The target was a DUF1918 domain-containing protein from Agromyces, represented by a sequence that may be a single domain of it. The site lay across several strands and neighbouring loops, offering both hydrophobic and polar side chains to a nanobody (VHH).

Target sequence: MEVIELRQTRELAAGDTLVNVHGRRFEVTKLVRVGRGIRVHYLTPEGDPGFFTAAPDAMSRVAAPIVVGSHAA

Starting nanobody: QVQLVESGGGLVQPGGSLRLSCAASGSISSLYSMGWYRQAPGEQRESVASMLSSGTTSYADSVKGRFTISRDNAKNTVALQMNSLKPEDTAVYYCHALRETFLTSTDYWGQGTQVTVSS

Folding the sequences together gives this model.
């Protein structure tokens, strides 16, 4: 079960799932500092690479699991 | 860039069938949607059928049950099997592809192929 949350660019990590305005899911592959910004590399659902650059405090939509309880099982 | 080339149009009698085909070439990564639009003289271009890379299909109500879209993702081709054709299906049919990245969407169009349904 997942929810869409807003997350700062600086808090993104490889493996995170970005969600665009149409609800499509893009897997973050790496982040690279570019001047005062961060270049976010990702894979499209079709498996092709892409990227965008944003300020570290800019917000992106991320699909994140809902945390239920403190420990598994 | 993406180039789309259609084939299979022509003249057919009412009740007949045609199969349209479209091949995509060039920078063909990230093609989210492939499908068909049509435009009759004096009309706005309208969606006929589409298929997402996932295999999900969509059809205009006027063609449901008569037209079938298929897609070969390995060859980046899309086809439209058109059965039980009617005069109102007469139009130029355009292959369409949608390339979608995280921030952008780009439409690509073929040159069109004429389909004429007439006695």
């Amino acid at each position: 079960m997942e929810v869409i949350e807003l997350r700062q660019t600086r808090e993104l990590a490889a493996g995170d799932t970005l969600v665009n305005v149409h609800g499509r899911r893009f897997e973050v592959t790496k982040l690279v500092r570019v001047g005062r910004g961060i270049r976010v590399h990702y894979l499209t659902p079709e498996g092709d690479p892409g990227f965008f650059t944003a300020a570290p405090d800019a917000m992106s939509r991320v699909a994140a699991p809902i945390v239920v309880g403190s420990h598994a099982a | 860039q993406v180039q789309l080339v259609e084939s299979g149009g022509g003249l057919v009698q009412p009740g007949g069938s045609l199969r349209l085909s479209c091949a995509a070439s060039g920078s063909i990564s990230s093609l989210y949607s492939m499908g068909w639009y049509r435009q009759a003289p004096g009309e706005q271009r309208e969606s006929v059928a589409s298929m997402l890379s996932s295999g999900t299909t969509s059809y205009a109500d006027s063609v449901k049950g008569r037209f079938t879209i298929s897609r070969d993702n390995a060859k980046n081709t899309v086809a439209l099997q058109m059965n039980s054709l009617k005069p109102e299906d007469t139009a130029v049919y355009y292959c369409h592809a949608l390339r979608e990245t995280f921030l952008t969407s780009t439409d690509y169009w073929g040159q069109g192929t004429q389909v004429t349904v007439s006695s």

All structures and binding effects described here were predicted by computation, not measured. Residues are numbered sequentially along each chain, without an antibody numbering scheme.

In the starting model, the binder's CDR1 met target Arg24 and Asp48, and CDR2 hydrogen-bonded to Glu46 through Ser53. CDR3 reached target His22, Arg24 and a largely hydrophobic patch around Leu18, Phe26, Tyr42 and Phe52.

## Candidate 1

T101G, F102V and L103D changed consecutive CDR3 residues. Thr101 had grazed the target, Leu103 had rested on target Phe52, and Phe102 had covered the hydrophobic patch while its backbone hydrogen-bonded to Tyr42. The candidate was predicted to bind worse and had no reliable pose. Reduced hydrophobic coverage was a possible cause, but the changes could not be separated.

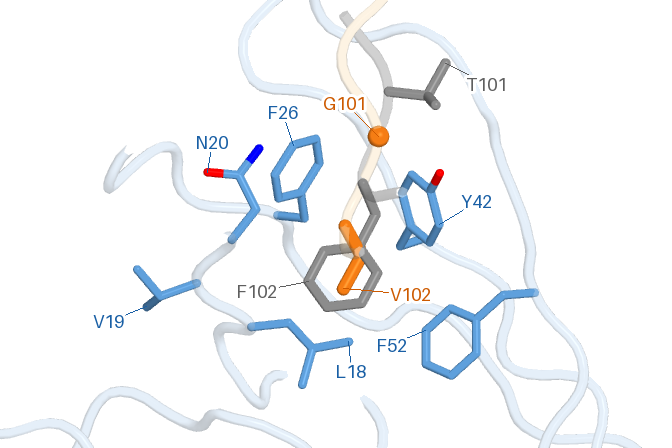
F102V and T101G near target Leu18, Phe26, Tyr42 and Phe52, with old side chains gray, new ones orange and target residues blue. Dashes in these pictures mark polar contacts in a single prediction; the text follows the consensus of the predictions, so the two can differ.

## Candidate 2

S30G removed the side chain of a CDR1 serine whose backbone had hydrogen-bonded to target Asp48. The modelled interface deteriorated, leaving the binder's placement uncertain. Glycine can make the same backbone bond, so added flexibility or the missing hydroxyl may have been responsible.

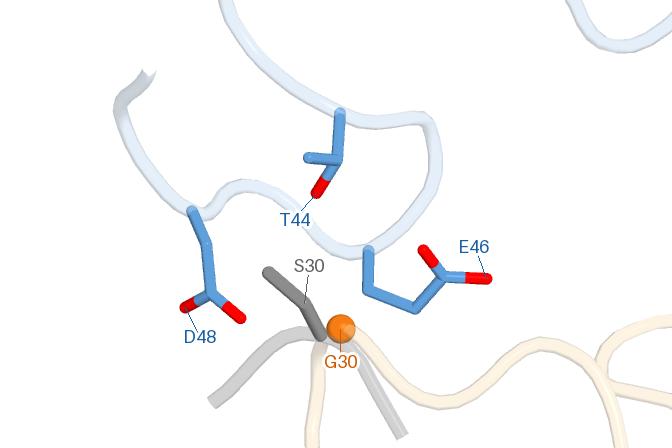
S30G beside target Thr44, Glu46 and Asp48.

## Candidate 3

S58K in CDR2 accompanied R99W and T101G in CDR3. Neither Ser58 nor Arg99 had made steady target contact, and Thr101 had only brushed target Asn20, Phe26 and Tyr42. This candidate outperformed the start in silico and became the running best.

Trp99 packed on target Thr44 and hydrogen-bonded to Asp48, while Lys58 made no lasting contact and Gly101 still touched lightly. The binder's Tyr32, Glu100 and Phe102 gained contacts with target Glu46, Asn20 and Ser60, respectively. Tryptophan, a broad ring bearing a hydrogen-bond donor, plausibly contributed, although it was not isolated here.

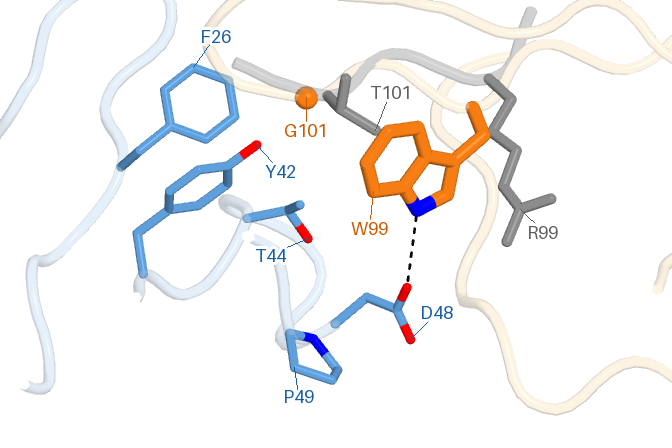
R99W and T101G with target Phe26, Tyr42, Thr44 and Asp48.

## Candidate 4

L31V shortened a CDR1 residue that had skimmed target Glu46, and G101P replaced the glycine lying near Asn20, Phe26 and Tyr42. Predicted binding was far worse, with no dependable pose. Proline restricts the backbone and lacks an amide hydrogen, so it may have distorted CDR3, though Val31 could have shared the cost.

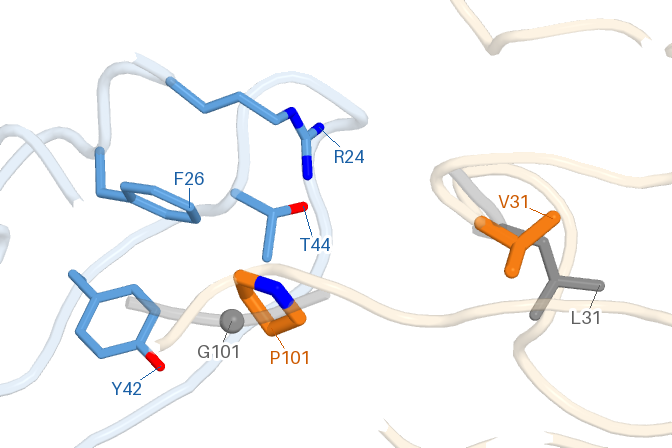
G101P and L31V, overlaid on the earlier pose, with target Arg24, Phe26, Tyr42 and Thr44.

## Candidate 5

W99R restored arginine in place of the tryptophan that had engaged target Thr44 and Asp48. It underperformed the running best in silico. Arg99 only grazed target Pro49, and new packing of the binder's Glu100 on His22 did not compensate. This single change supported a role for the ring: despite its complementary charge, arginine formed no steady salt bridge with Asp48.

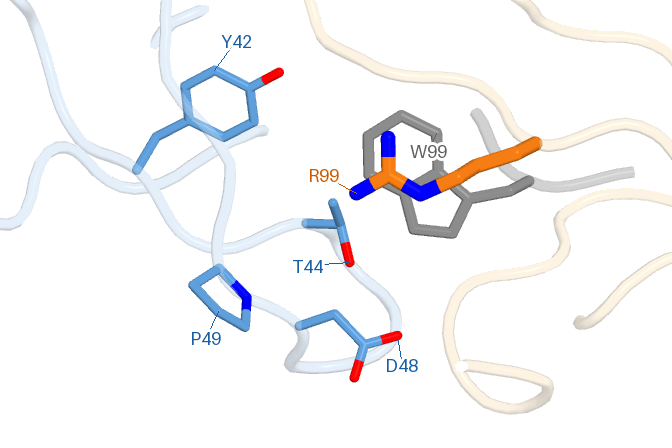
W99R near target Tyr42, Thr44, Asp48 and Pro49.

## Candidate 6

Y32R, E100D and F102I altered CDR1 and CDR3 together. Tyr32 had packed on target Arg24 and Glu46, Glu100 had bonded to Asn20 and formed a salt bridge with Arg24, and Phe102 had covered the hydrophobic patch. The modelled interface deteriorated sharply, and no pose could be trusted. Arg32 might have repelled target Arg24, or the shorter Asp100 might have fallen short of its partners.

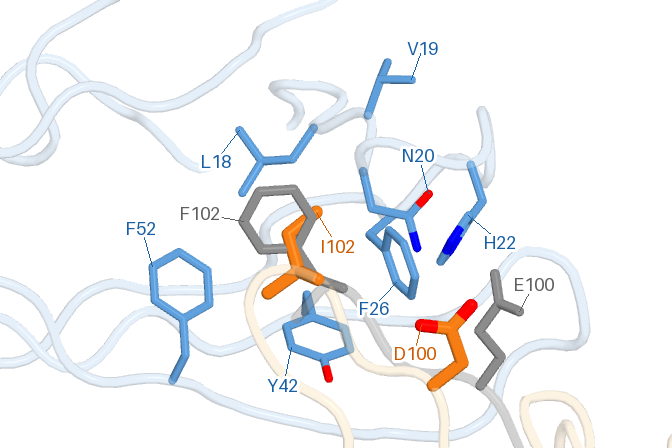
F102I and E100D with target Leu18, Asn20, His22, Phe26, Tyr42 and Phe52.

## Candidate 7

E100Q neutralised the CDR3 glutamate that had paired with target Arg24 and hydrogen-bonded to Asn20. Predicted binding was essentially unchanged, and the running best kept Glu100. Gln100 packed on Arg24 and formed hydrogen bonds with it, one involving backbone. The binder's Ser30 gained a backbone bond to target Asp48, while Phe102 lost touch with Ser60. A polar side chain of the same length apparently could stand in for the charge.

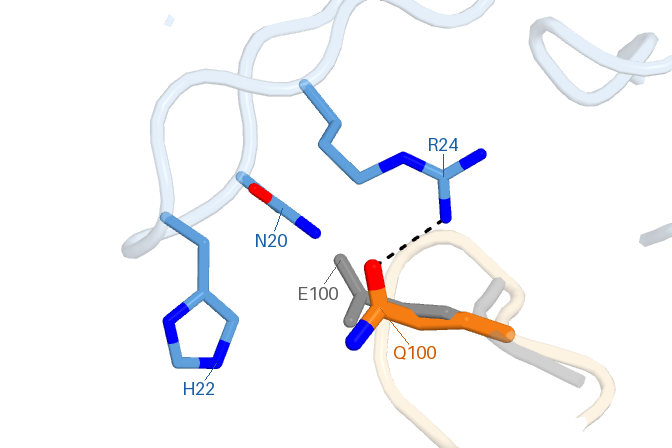
E100Q beside target Asn20, His22 and Arg24.

## Candidate 8

I28V trimmed a CDR1 residue in faint contact with target Asp48, while G101P again replaced the glycine near Asn20, Phe26 and Tyr42. The candidate was predicted to bind much worse and could not be placed with confidence. A similar result with a different accompanying change strengthened the suspicion of proline.

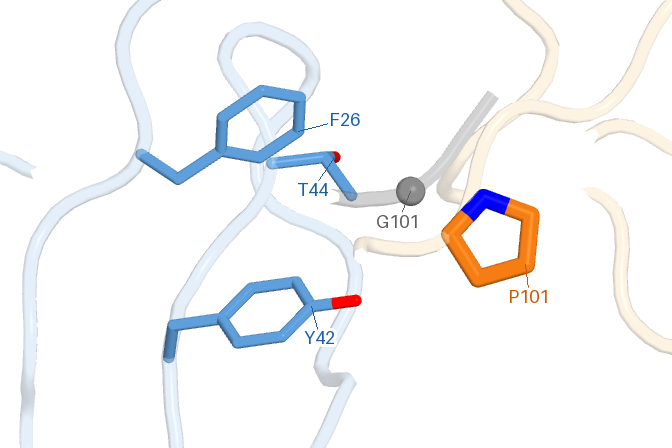
G101P, superimposed on the earlier pose, near target Phe26, Tyr42 and Thr44.

## Candidate 9

S29N in CDR1 joined W99N and G101V in CDR3. Ser29 and Trp99 had both hydrogen-bonded to target Asp48, Trp99 had also packed on Thr44, and Gly101 had made only light contact. In silico the candidate underperformed by a wide margin, yielding no convincing pose. Losing the ring probably contributed, as in candidate 5, but the other changes remained possible causes.

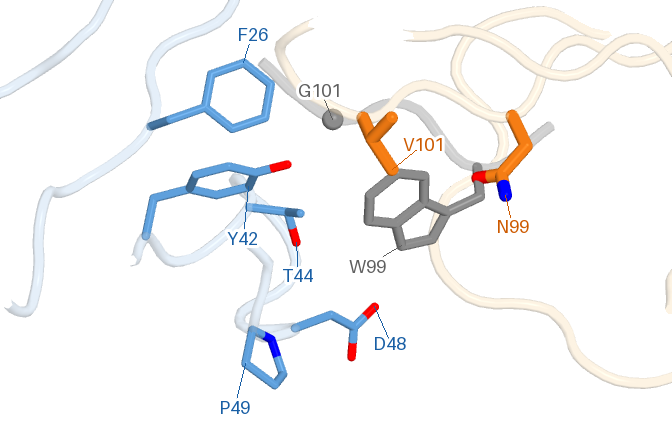
G101V and W99N with target Phe26, Tyr42, Thr44 and Asp48.

## Candidate 10

S30E, L31F and Y32V rewrote part of CDR1. Ser30 had packed on target Glu46 and bonded to its backbone, Leu31 had grazed it, and Tyr32 had lain against Arg24 and Glu46. The modelled interface deteriorated.

Glu30 packed on Glu46 and made a backbone bond to Asp48, but Phe31 had no steady contact and Val32 scarcely reached the tyrosine's former partners. The binder's Ser53 lost its hold on Glu46, and Trp99 its bond to Asp48. Less bulk at position 32 and an added acid beside two target acids were both plausible costs.

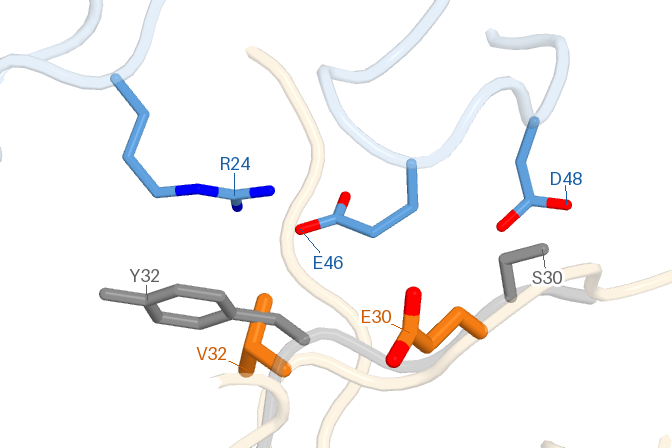
S30E and Y32V near target Arg24, Glu46 and Asp48.

## Candidate 11

L52T changed a CDR2 residue without steady target contact, and F102V shrank the CDR3 residue covering the hydrophobic patch. The pair was predicted to bind better and was carried forward into the running best.

Thr52 made no lasting contact either. Val102 kept the packing on target Leu18, Phe26, Tyr42 and Phe52 and the backbone bond to Tyr42, while giving up Val19, Asn20 and Ser60. An aromatic ring thus appeared unnecessary here, although the contacts did not explain the gain and neither change could be credited alone.

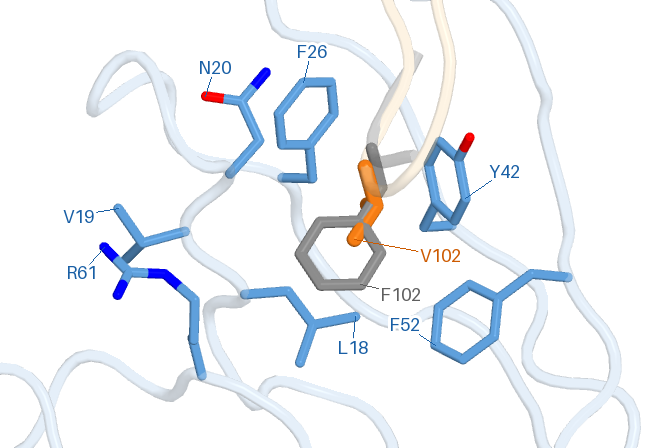
F102V among target Leu18, Phe26, Tyr42 and Phe52.

## Candidate 12

Y32T, E100D and G101P were combined. Tyr32 had packed on target Arg24 and Glu46, and Glu100 had bonded to Asn20, His22 and Arg24. In the running best, the backbone of Gly101 also hydrogen-bonded to Asn20. Binding was predicted to be far worse, and the pose was unresolved. Proline may have disrupted that backbone bond, while both shortened side chains may have lost reach.

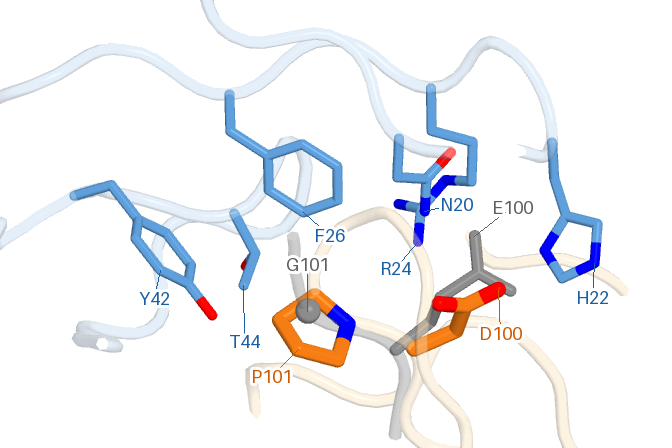
E100D and G101P, laid over the earlier pose, with target Asn20, His22, Arg24 and Tyr42.

## Candidate 13

S30E replaced the CDR1 serine resting on target Glu46 and Asp48, and W99Y exchanged the CDR3 ring that had engaged Thr44 and Asp48. The modelled interface deteriorated severely, with no reliable placement. Glutamate may have been repelled by the acidic pair, or tyrosine may have failed to reproduce the indole's geometry.

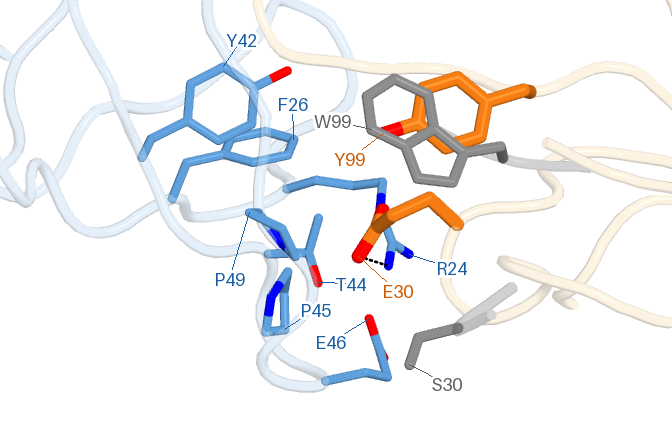
W99Y and S30E near target Tyr42, Thr44, Glu46 and Pro49.

## Candidate 14

L103D introduced a charge where the CDR3 leucine had packed on target Phe52. The candidate was predicted to bind worse. Asp103 still touched Phe52, but a carboxylate is costly to strip of water and probably suited the ring less well. The same penalty may have affected candidate 1, whose other changes had since entered the running best.

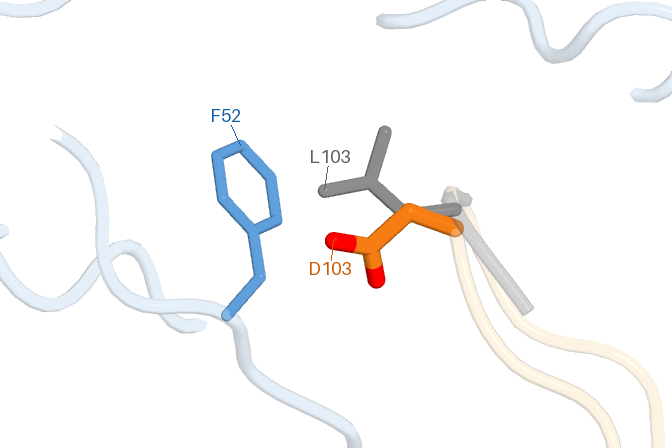
L103D against target Phe52.

## Candidate 15

L31F, K58A and G101T spanned all three CDRs. Leu31 had brushed target Glu46, Lys58 had lacked steady contact, and Gly101 had made a backbone bond to Asn20. The candidate underperformed heavily in silico and found no trustworthy pose. Threonine may have hindered that bond, but the starting design had accommodated it, so the cause remained uncertain.

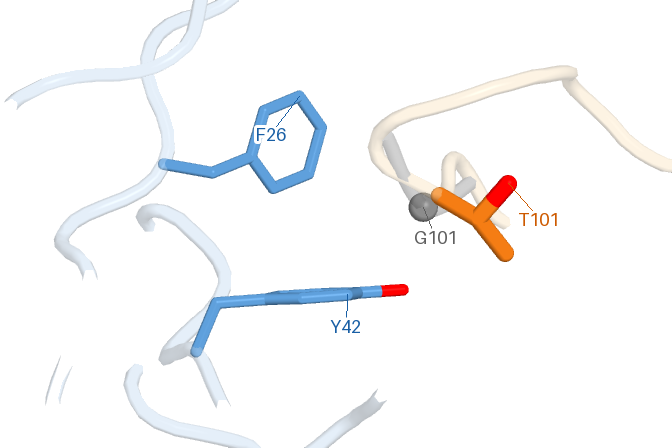
G101T beside target Phe26 and Tyr42.

## Candidate 16

L31M placed a flexible, unbranched side chain where the CDR1 leucine had skimmed target Glu46. The modelled interface improved, and the change was kept. Met31 touched Glu46 just as lightly, and the binder's Ser30 stopped packing on that residue, so the contacts did not account for the gain.

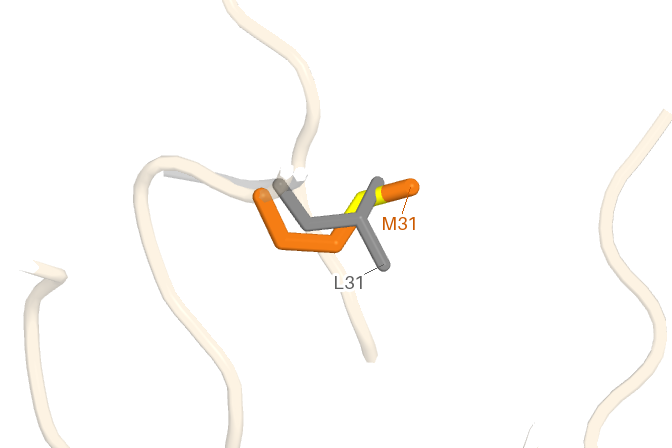
L31M, with no target residue near enough to be drawn.

## The resulting design

Candidate 16 was the best overall, carrying L31M, L52T, S58K, R99W, T101G and F102V. It was predicted to bind far better than the start, although its modelled interface was only moderately confident.

Final nanobody: QVQLVESGGGLVQPGGSLRLSCAASGSISSMYSMGWYRQAPGEQRESVASMTSSGTTKYADSVKGRFTISRDNAKNTVALQMNSLKPEDTAVYYCHALWEGVLTSTDYWGQGTQVTVSS

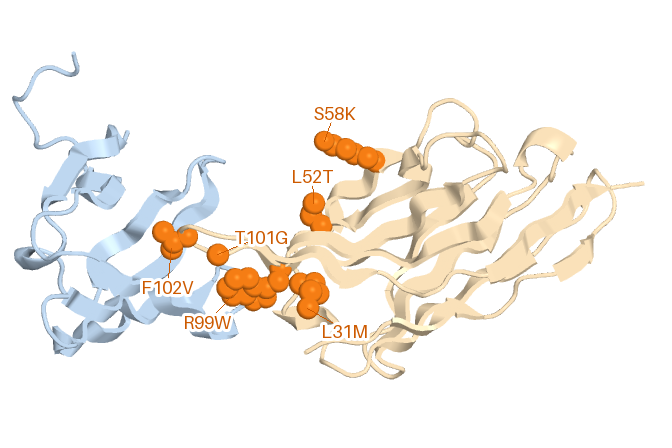
The whole final complex, with the target pale blue, the binder pale orange and side chains differing from the start as orange spheres.

The predictions favored an interface carried mainly by CDR3. Tryptophan suited position 99, packing on target Thr44 and Gly50 and bonding to Asp48. Position 100 accepted glutamate or glutamine facing Arg24, and Gly101 offered a backbone bond to Asn20. Hydrophobic residues suited the patch, with valine sufficient at 102 against Leu18, Phe26, Tyr42 and Phe52, and leucine at 103 against Phe52. In support, the binder's Ser30 met target Asp48, Tyr32 met Arg24 and Ser53 met Glu46, while methionine was preferred at 31 for unclear reasons.

Single changes argued against glycine at binder position 30, arginine at 99 and aspartate at 103. Proline at 101, aspartate at 100, glutamate at 30 and replacements of Tyr32 also appeared only in candidates predicted to bind worse, but always alongside other changes, so the case for avoiding each was less direct.